Fitting a nanobody to a transcriptional regulator

The site on this target, the C-terminal part of a transcriptional regulatory protein from Eubacteriales, poses a mixed chemical problem. Greasy and aromatic side chains lie among polar and charged ones, across helices and a loop. A binder must cover the former without stranding the latter.

Target: MRYYKNLSIDESNRTVKKEGQSIHLTAMEYQLFVTLLDHSGRVCSRNLLLSSAWHITTPIQTRTVDVHIAKLRKKLDLGQNDLKTVTRQGYALSG

Starting nanobody: DVQLQASGGGSVQAGGSLRLSCVASQNIDDFFYMGWYRQVPGSQRERVALIIFDYAEYAGSVEGRFTISRDNAKNSIYLQMNNLKPEDSAVYYCRAQDFGSYWGQGTQVTVSS

Predicted structure:
């Protein structure tokens, strides 16, 4: 069981709860969130997120990271102070 | 369980065109990526095209002739194959990847000279 603020993460079942209430994440949303959590407090470049979450090891241009960050912010109620955009560098989950 | 249904194969003369379709049983945005592969008897499957949301990538042997695309509203990807050559003859498979790997049934493409 892992925790981030008012979220609890059960890695065995790939489930997330907010204050005891289940939040449905797709496989991609869950994998992206866990990847960010593993790097908590550090800026994750879009290429690092592609390699760690999507398992794509070549640098590519895609908006899939940006789209899924927006989905996470909405579903997990994470503001800019929680899931930060670091201009021209990537994204960070604040620690 | 993820299911992929490929269709659109057939026989065509060299220089002709075909369009393959693959319909997924779920929203295709939920996969890490999708793609098209092909296999001739006695060989391993080879990747022909890969699509990740708005990014597409191709094997060198088909670049400029084949186009992969997606239609999220129909949970589908497509492979438009133009200027077909006899060496493009193979069974074509669609693939989707998340934590597991999912394959469609093959669809035969036969290009005669």
């Amino acid at each position: 069981m892992r925790y981030y603020k008012n979220l609890s993460i059960d890695e065995s079942n790939r489930t997330v709860k907010k204050e005891g209430q289940s939040i449905h994440l797709t496989a991609m949303e869950y994998q992206l969130f866990v990847t960010l959590l593993d790097h908590s407090g550090r800026v994750c470049s879009r290429n690092l997120l592609l390699s760690s979450a999507w398992h794509i090891t070549t640098p590519i241009q895609t908006r899939t990271v940006d789209v899924h960050i927006a989905k996470l912010r909405k579903k997990l109620d994470l503001g800019q102070n929680d899931l930060k955009t670091v201009t021209r560098q990537g994204y960070a989950l604040s620690g | 369980d993820v299911q992929l249904q490929a269709s659109g194969g057939g026989s065509v003369q060299a220089g002709g065109s075909l369009r393959l379709s693959c319909v997924a049983s779920q929203n295709i945005d939920d996969f890490f990526y999708m793609g098209w592969y092909r296999q001739v008897p006695g060989s391993q499957r080879e990747r022909v095209a890969l699509i990740i949301f708005d990014y597409a990538e191709y094997a060198g042997s088909v670049e400029g002739r084949f186009t992969i695309s997606r239609d999220n509203a129909k949970n589908s990807i497509y492979l438009q194959m133009n200027n077909l050559k006899p060496e493009d003859s193979a069974v074509y498979y669609c693939r989707a990847q998340d934590f597991g790997s999912y394959w469609g049934q093959g669809t035969q493409v036969t290009v005669s000279s």

Structures and outcomes alike come from computational prediction of the interface, not from measurement. Numbering is sequential along each chain, with no antibody scheme. Each design adds swaps to the reference, the best binder so far. Swapped residues are always the binder's, and the residues they touch are the target's.

Q: In the binder's CDR2 loop, Ile52 touches Ile56 and Tyr55 touches Ile60. For predicted binding, is p.Ile52Phe + p.Tyr55Leu an improvement or a regression?

A: An improvement, and the new reference. The pose shifts: Phe52 reaches Trp54, Ile56, Ile60 and Thr64, while Leu55 meets Arg63, Thr64 and Val67. Binder Tyr33 also gains Trp54 and Ile56. Better coverage of this greasy patch probably helps, though neither swap is isolated.

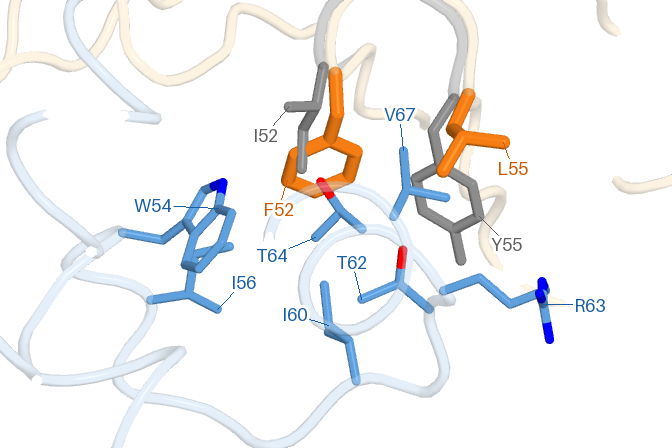
Swaps p.Ile52Phe + p.Tyr55Leu near target Trp54, Ile56, Ile60 and Thr64, the old binder overlaid on the new pose, with old side chains gray, new ones orange and target residues blue. Dashes in these pictures mark polar contacts in a single prediction; the text goes by what most predictions agree on, which may be fewer bonds.

Q: In CDR1, Phe32 contacts Ala27, Met28, Gln31, Trp54 and His55, and Tyr33 contacts Trp54 and Ile56. Is the predicted effect of p.Phe32Gly + p.Tyr33Asp on affinity positive, negative or null?

A: Strongly negative, with no reliable placement of the binder. Losing both rings likely uncovers nonpolar surface that glycine and a charged aspartate cannot shield.

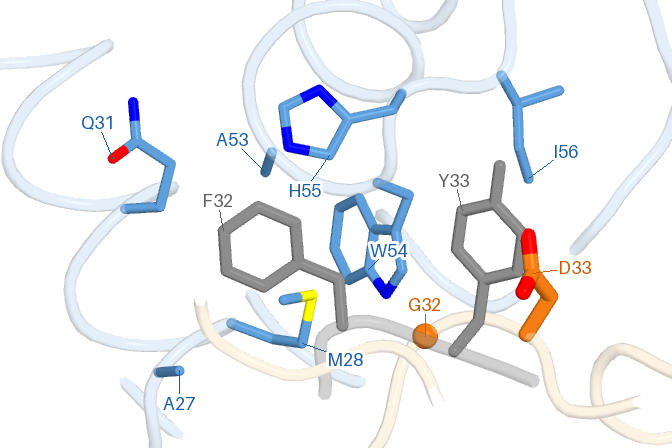
Swaps p.Phe32Gly + p.Tyr33Asp near target Met28, Trp54 and Ile56.

Q: Leu55 rests against Arg63, Thr64 and Val67, while Asp98 in CDR3 grazes His55. What happens to modelled binding with p.Leu55Gly + p.Asp98Ser?

A: It probably improves greatly, and this becomes the reference. Gly55 makes no lasting contact, and Ser98 still grazes His55. However, binder Tyr33 gains hydrogen bonds to the backbone of Trp54 and His55, and binder Asp54 to that of Thr64. Glycine's flexibility may let its neighbours settle, although the lost charge could also matter.

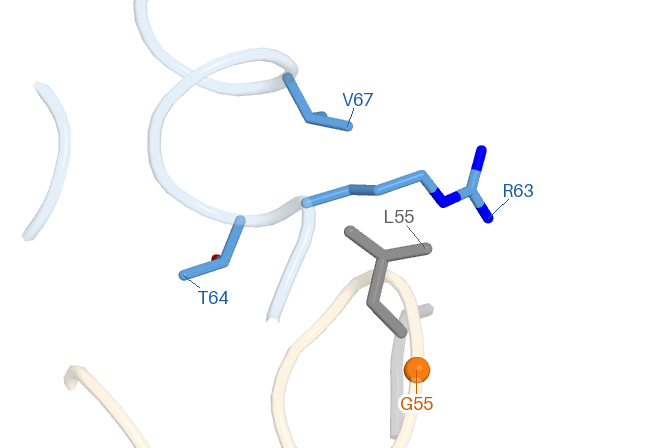
Swap p.Leu55Gly near target Arg63, Thr64 and Val67.

Q: In CDR2, Leu50 touches Ile56, and Asp54 hydrogen-bonds to Thr64 and touches Val67. Does p.Leu50Val + p.Asp54Asn improve on the reference's predicted binding or regress?

A: It regresses badly, leaving the pose uncertain. Asparagine is a weaker hydrogen-bond acceptor than aspartate and valine is shorter than leucine, so either could be responsible.

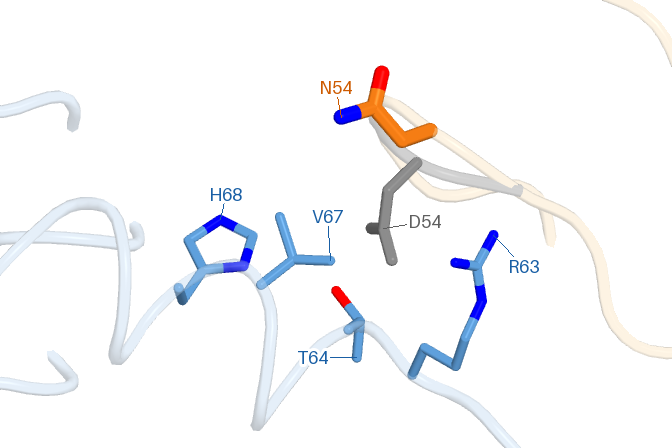
Swap p.Asp54Asn near target Arg63, Thr64 and Val67, overlaid on the earlier pose.

Q: Glu57 in CDR2 lies against Ile60, and Gln97 in CDR3 against His55. Is p.Glu57Lys + p.Gln97Leu positive, negative or null for computed affinity?

A: Strongly negative, and no trustworthy complex emerges. One swap reverses a charge and the other removes a polar group beside histidine. Their effects cannot be separated here.

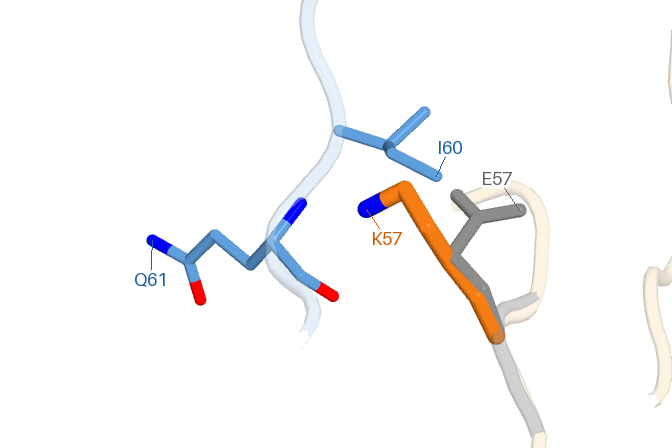
Swap p.Glu57Lys near target Ile60 and Gln61, overlaid on the earlier pose.

Q: In CDR1, Asp30 brushes Ala27, and Phe32 covers Ala27, Met28 and Gln31. How does predicted binding respond to p.Asp30Ser + p.Phe32Met?

A: It probably deteriorates sharply. Both new residues keep the old partners, but binder Asp54 loses its hold on Thr64. Flexible methionine may position the binder less firmly than a ring, though the local contacts do not show this.

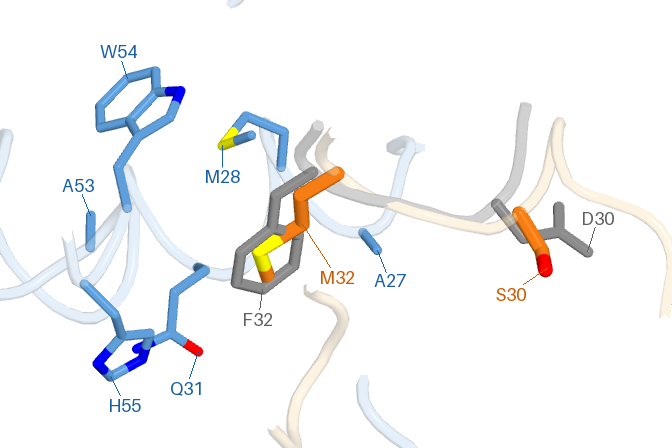
Swaps p.Asp30Ser + p.Phe32Met near target Ala27, Met28 and Gln31.

Q: Phe52 sits among Trp54, Ile56, Ile60 and Thr64, and binder Asp54 bonds to Thr64. In modelled binding, is p.Phe52Tyr + p.Asp54Thr an improvement or a regression?

A: A large regression, without a dependable pose. Tyrosine may push a hydroxyl into greasy surroundings, and threonine may fail to reproduce the carboxylate's bonds.

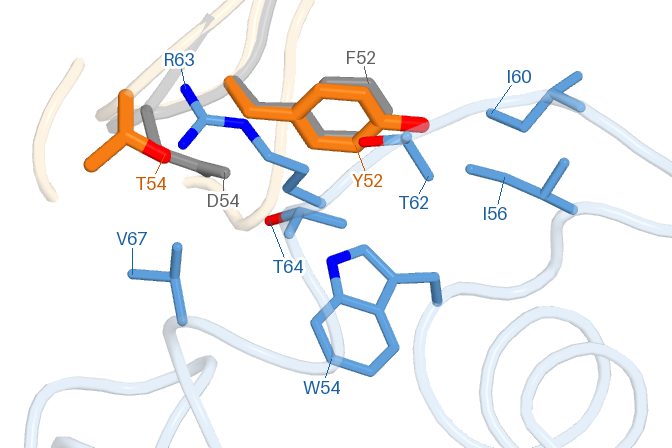
Swaps p.Phe52Tyr + p.Asp54Thr near target Trp54, Ile60 and Thr64, overlaid on the earlier pose.

Q: Phe53 in CDR2 has no persistent partner, and Glu57 touches Ile60. Is the expected effect of p.Phe53Ala + p.Glu57Tyr on affinity positive, negative or null?

A: Positive, making this the reference. Ala53 stays out of contact, Tyr57 lies against Ile60, and the binder's framework Arg47 moves its hydrogen bond to Thr58's backbone. A ring plausibly suits isoleucine better than a carboxylate does, though trimming Phe53 may contribute.

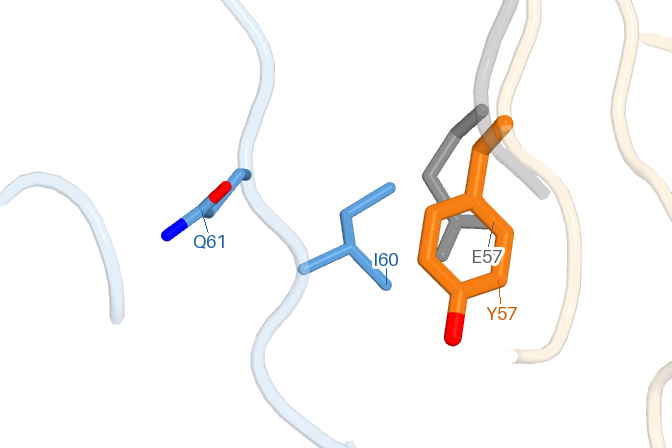
Swap p.Glu57Tyr near target Ile60 and Gln61.

Q: Leu50 skims Ile56 and Ile60, while Phe99 in CDR3 contacts Arg14, Ala27, Tyr30 and Gln31. What happens to computed binding with p.Leu50Tyr + p.Phe99His?

A: It probably deteriorates greatly. Tyr50 meets Ile56, but His99 keeps only Arg14 and Ala27, and binder Tyr33 and Arg47 each lose a backbone bond. The smaller, more polar histidine may cover this patch poorly, or Tyr50 may crowd its neighbours.

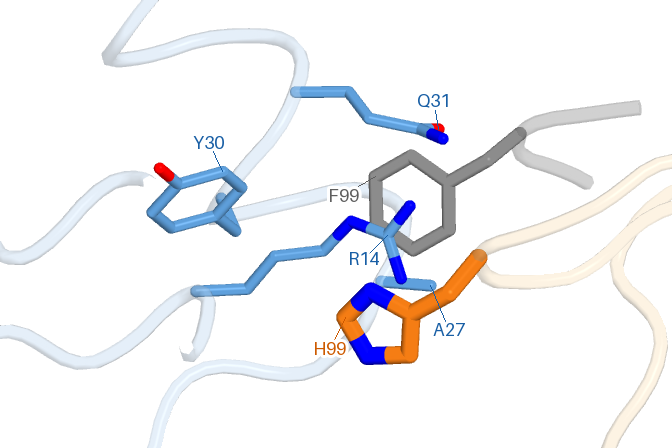
Swap p.Phe99His near target Arg14, Ala27, Tyr30 and Gln31.

Q: Phe52 spans Trp54, Ile56, Ile60 and Thr64, and Gln97 touches His55. Is p.Phe52Val + p.Gln97Leu a predicted improvement or regression in binding?

A: A regression. Leu97 keeps His55, but Val52 reaches only Thr62 and Thr64, and binder Tyr33 and Arg47 lose their bonds to Trp54 and Thr58. Reduced coverage of the greasy patch may contribute.

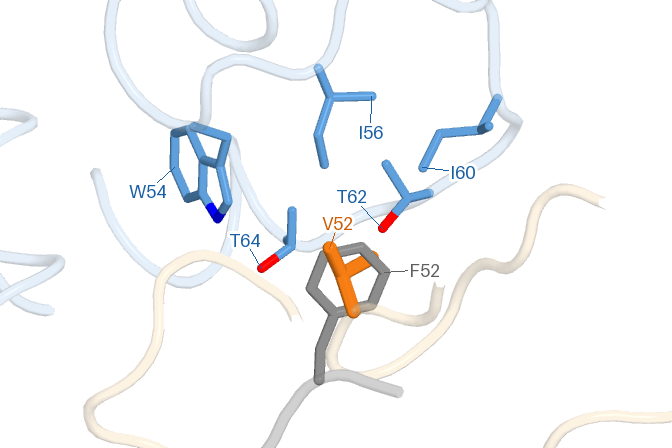
Swap p.Phe52Val near target Trp54, Ile56, Ile60 and Thr64.

Q: Phe52 occupies that same patch, and Tyr57 touches Ile60. Is p.Phe52Val + p.Tyr57Lys positive, negative or null for modelled affinity?

A: About null, so the reference stays. Val52 retains only Thr64, but Lys57 touches Thr62 and bonds to Gln61's backbone. Binder Ala53 takes over from Asp54 in bonding to Thr64 and also meets Val67. These gains seem to offset the losses, so valine alone need not be costly.

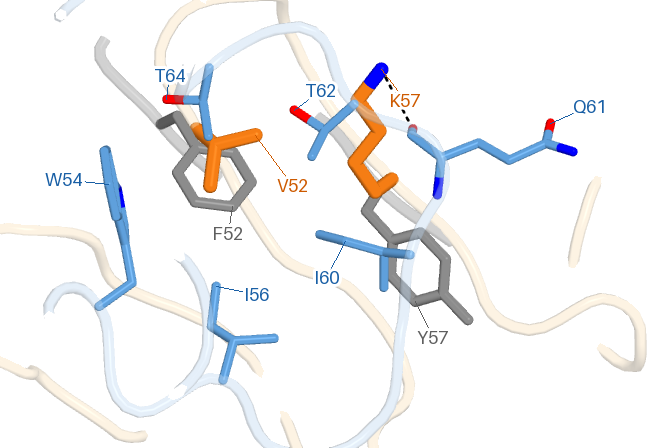
Swaps p.Phe52Val + p.Tyr57Lys near target Ile60, Gln61, Thr62 and Thr64.

Q: Phe32 contacts Ala27, Met28, Gln31 and Trp54, and Arg95 in CDR3 just reaches His55. How does predicted binding fare with p.Phe32Trp + p.Arg95Tyr?

A: It probably deteriorates sharply. Trp32 keeps those partners and adds His55, Tyr95 has no stable contact, and binder Phe99 loses Gln31. The contacts hardly explain so large a drop.

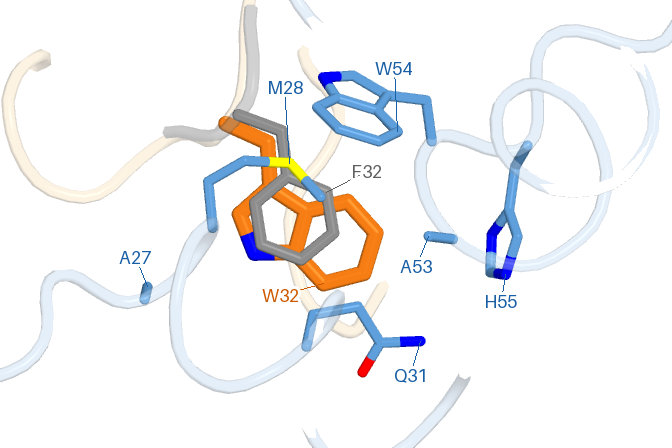
Swap p.Phe32Trp near target Met28, Gln31, Trp54 and His55.

Q: Tyr57 leans on Ile60 and Gln97 on His55. For computed binding, is p.Tyr57Lys + p.Gln97Leu an improvement or a regression?

A: A large regression, with the binder's position unresolved. Lys57 was tolerated alongside Val52, whereas Leu97 has accompanied a decline each time. Suspicion falls on losing glutamine's polar amide.

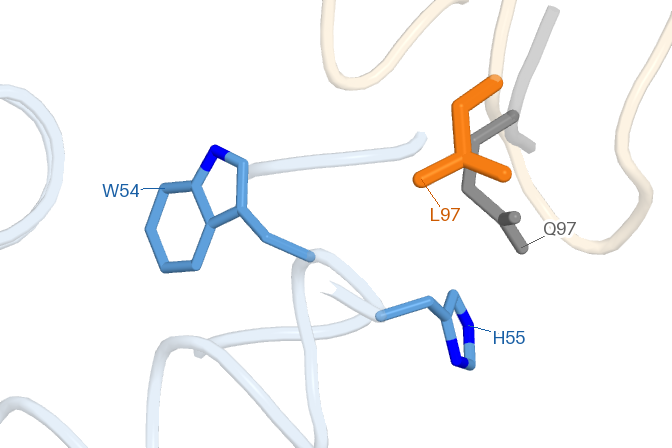
Swap p.Gln97Leu near target Trp54 and His55.

Q: Phe52 contacts Trp54, Ile56, Ile60 and Thr64, while Gln97 meets His55. Is the predicted effect of p.Phe52Ile + p.Gln97Tyr on affinity positive, negative or null?

A: Strongly negative, with no convincing pose. Isoleucine gives up the ring's reach, and tyrosine may be too bulky beside His55.

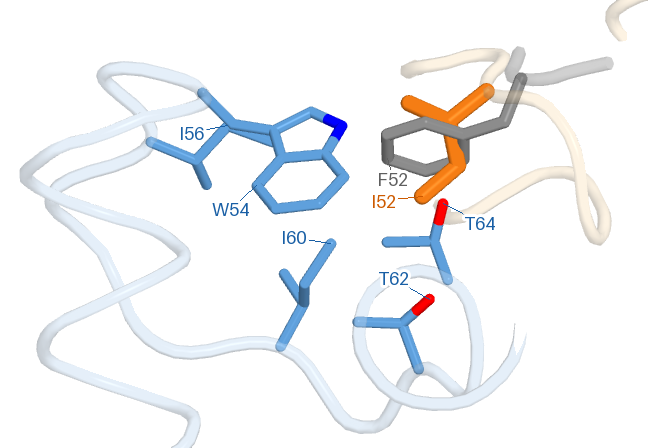
Swap p.Phe52Ile near target Trp54, Ile56 and Ile60.

Q: Phe32 covers the helical surface around Met28, Phe52 covers the loop's isoleucines, and both touch Trp54. What happens to modelled binding with p.Phe32Lys + p.Phe52Leu?

A: It probably deteriorates greatly, and the docking is uncertain. Target Trp54 loses two aromatic neighbours, and lysine likely brings a charge onto largely nonpolar surface.

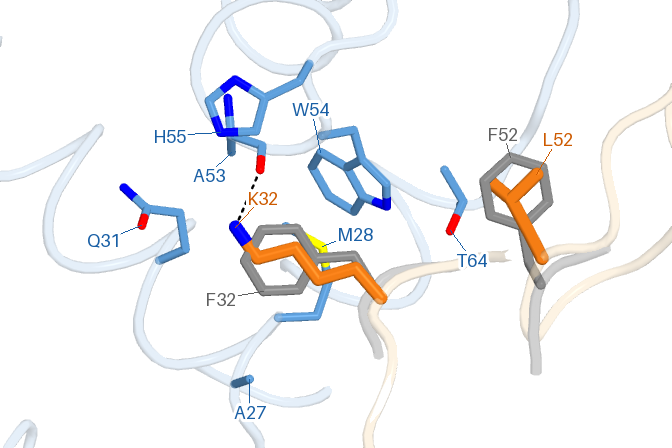
Swaps p.Phe32Lys + p.Phe52Leu near target Met28, Trp54 and Thr64.

Q: Phe32 touches Ala27, Met28, Gln31 and Trp54, and Tyr57 touches Ile60. Does p.Phe32Leu + p.Tyr57Leu mean an improvement or a regression in predicted binding?

A: A large regression, again without a reliable pose. Both positions remain hydrophobic, which suggests that shape matters as well.

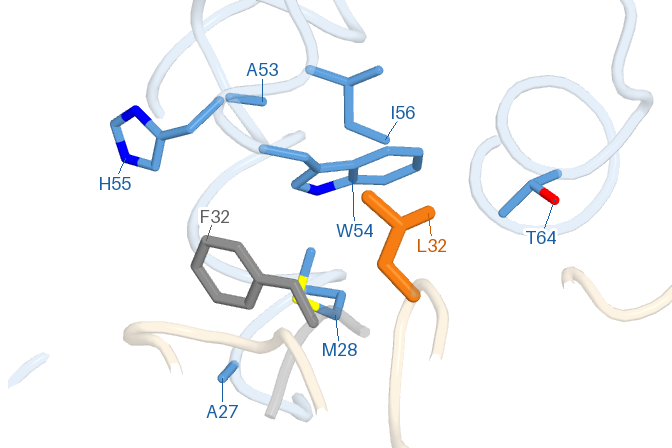
Swap p.Phe32Leu near target Ala27, Met28 and Trp54.

Q: Phe52 and Tyr57 share Ile60, with Phe52 also touching Trp54, Ile56 and Thr64. Is p.Phe52Met + p.Tyr57Leu positive, negative or null for computed affinity?

A: Negative. Leu57 contacts Ile60 and Thr62, but Met52 keeps only Thr64, probably leaving the greasy patch less covered. Since Leu57 permits a pose here, the preceding collapse more likely involves Leu32.

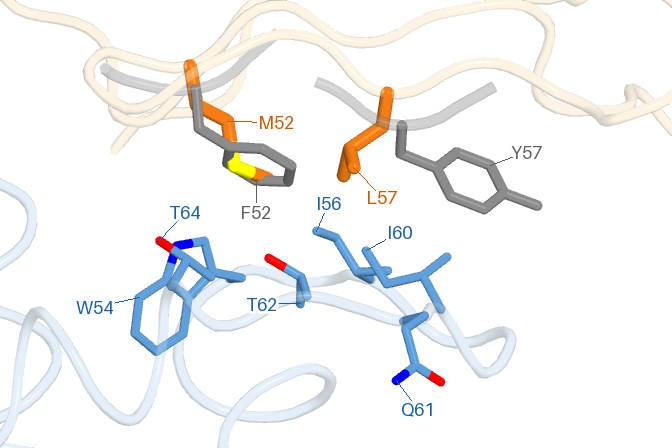
Swaps p.Phe52Met + p.Tyr57Leu near target Ile56, Ile60, Thr62 and Thr64.

The best design overall carries p.Ile52Phe + p.Phe53Ala + p.Tyr55Gly + p.Glu57Tyr + p.Asp98Ser. It is predicted to bind far better than the start, with a confidently modelled interface.

Final nanobody: DVQLQASGGGSVQAGGSLRLSCVASQNIDDFFYMGWYRQVPGSQRERVALIFADGAYYAGSVEGRFTISRDNAKNSIYLQMNNLKPEDSAVYYCRAQSFGSYWGQGTQVTVSS

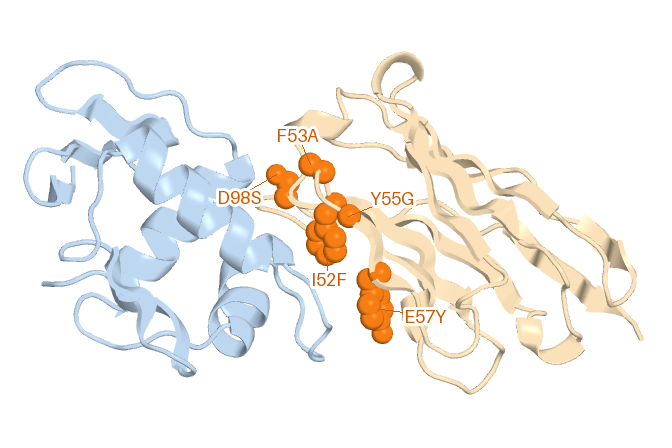
The whole final complex, with the target pale blue, the binder pale orange and side chains that differ from the start as orange spheres.

The predictions favor three phenylalanines on the binder: Phe32 against Ala27, Met28, Gln31 and Trp54; Phe52 among Trp54, Ile56, Ile60 and Thr64; and Phe99 against Arg14, Ala27, Tyr30 and Gln31. Around them, they favor polar groups on binder Tyr33 and Arg47 that reach the target loop's backbone and the adjoining Trp54, a binder aspartate at 54 for Thr64, and a glutamine at 97 beside His55. Binder position 57 suits tyrosine against Ile60, while 53, 55 and 98 do well small.

Because swaps came in pairs, each preference is an inference. The predictions argue against replacing binder Phe32, even with another hydrophobic residue, against changing binder Asp54 or Leu50, against leucine or tyrosine at 97, and against shrinking Phe52 without compensating contacts nearby.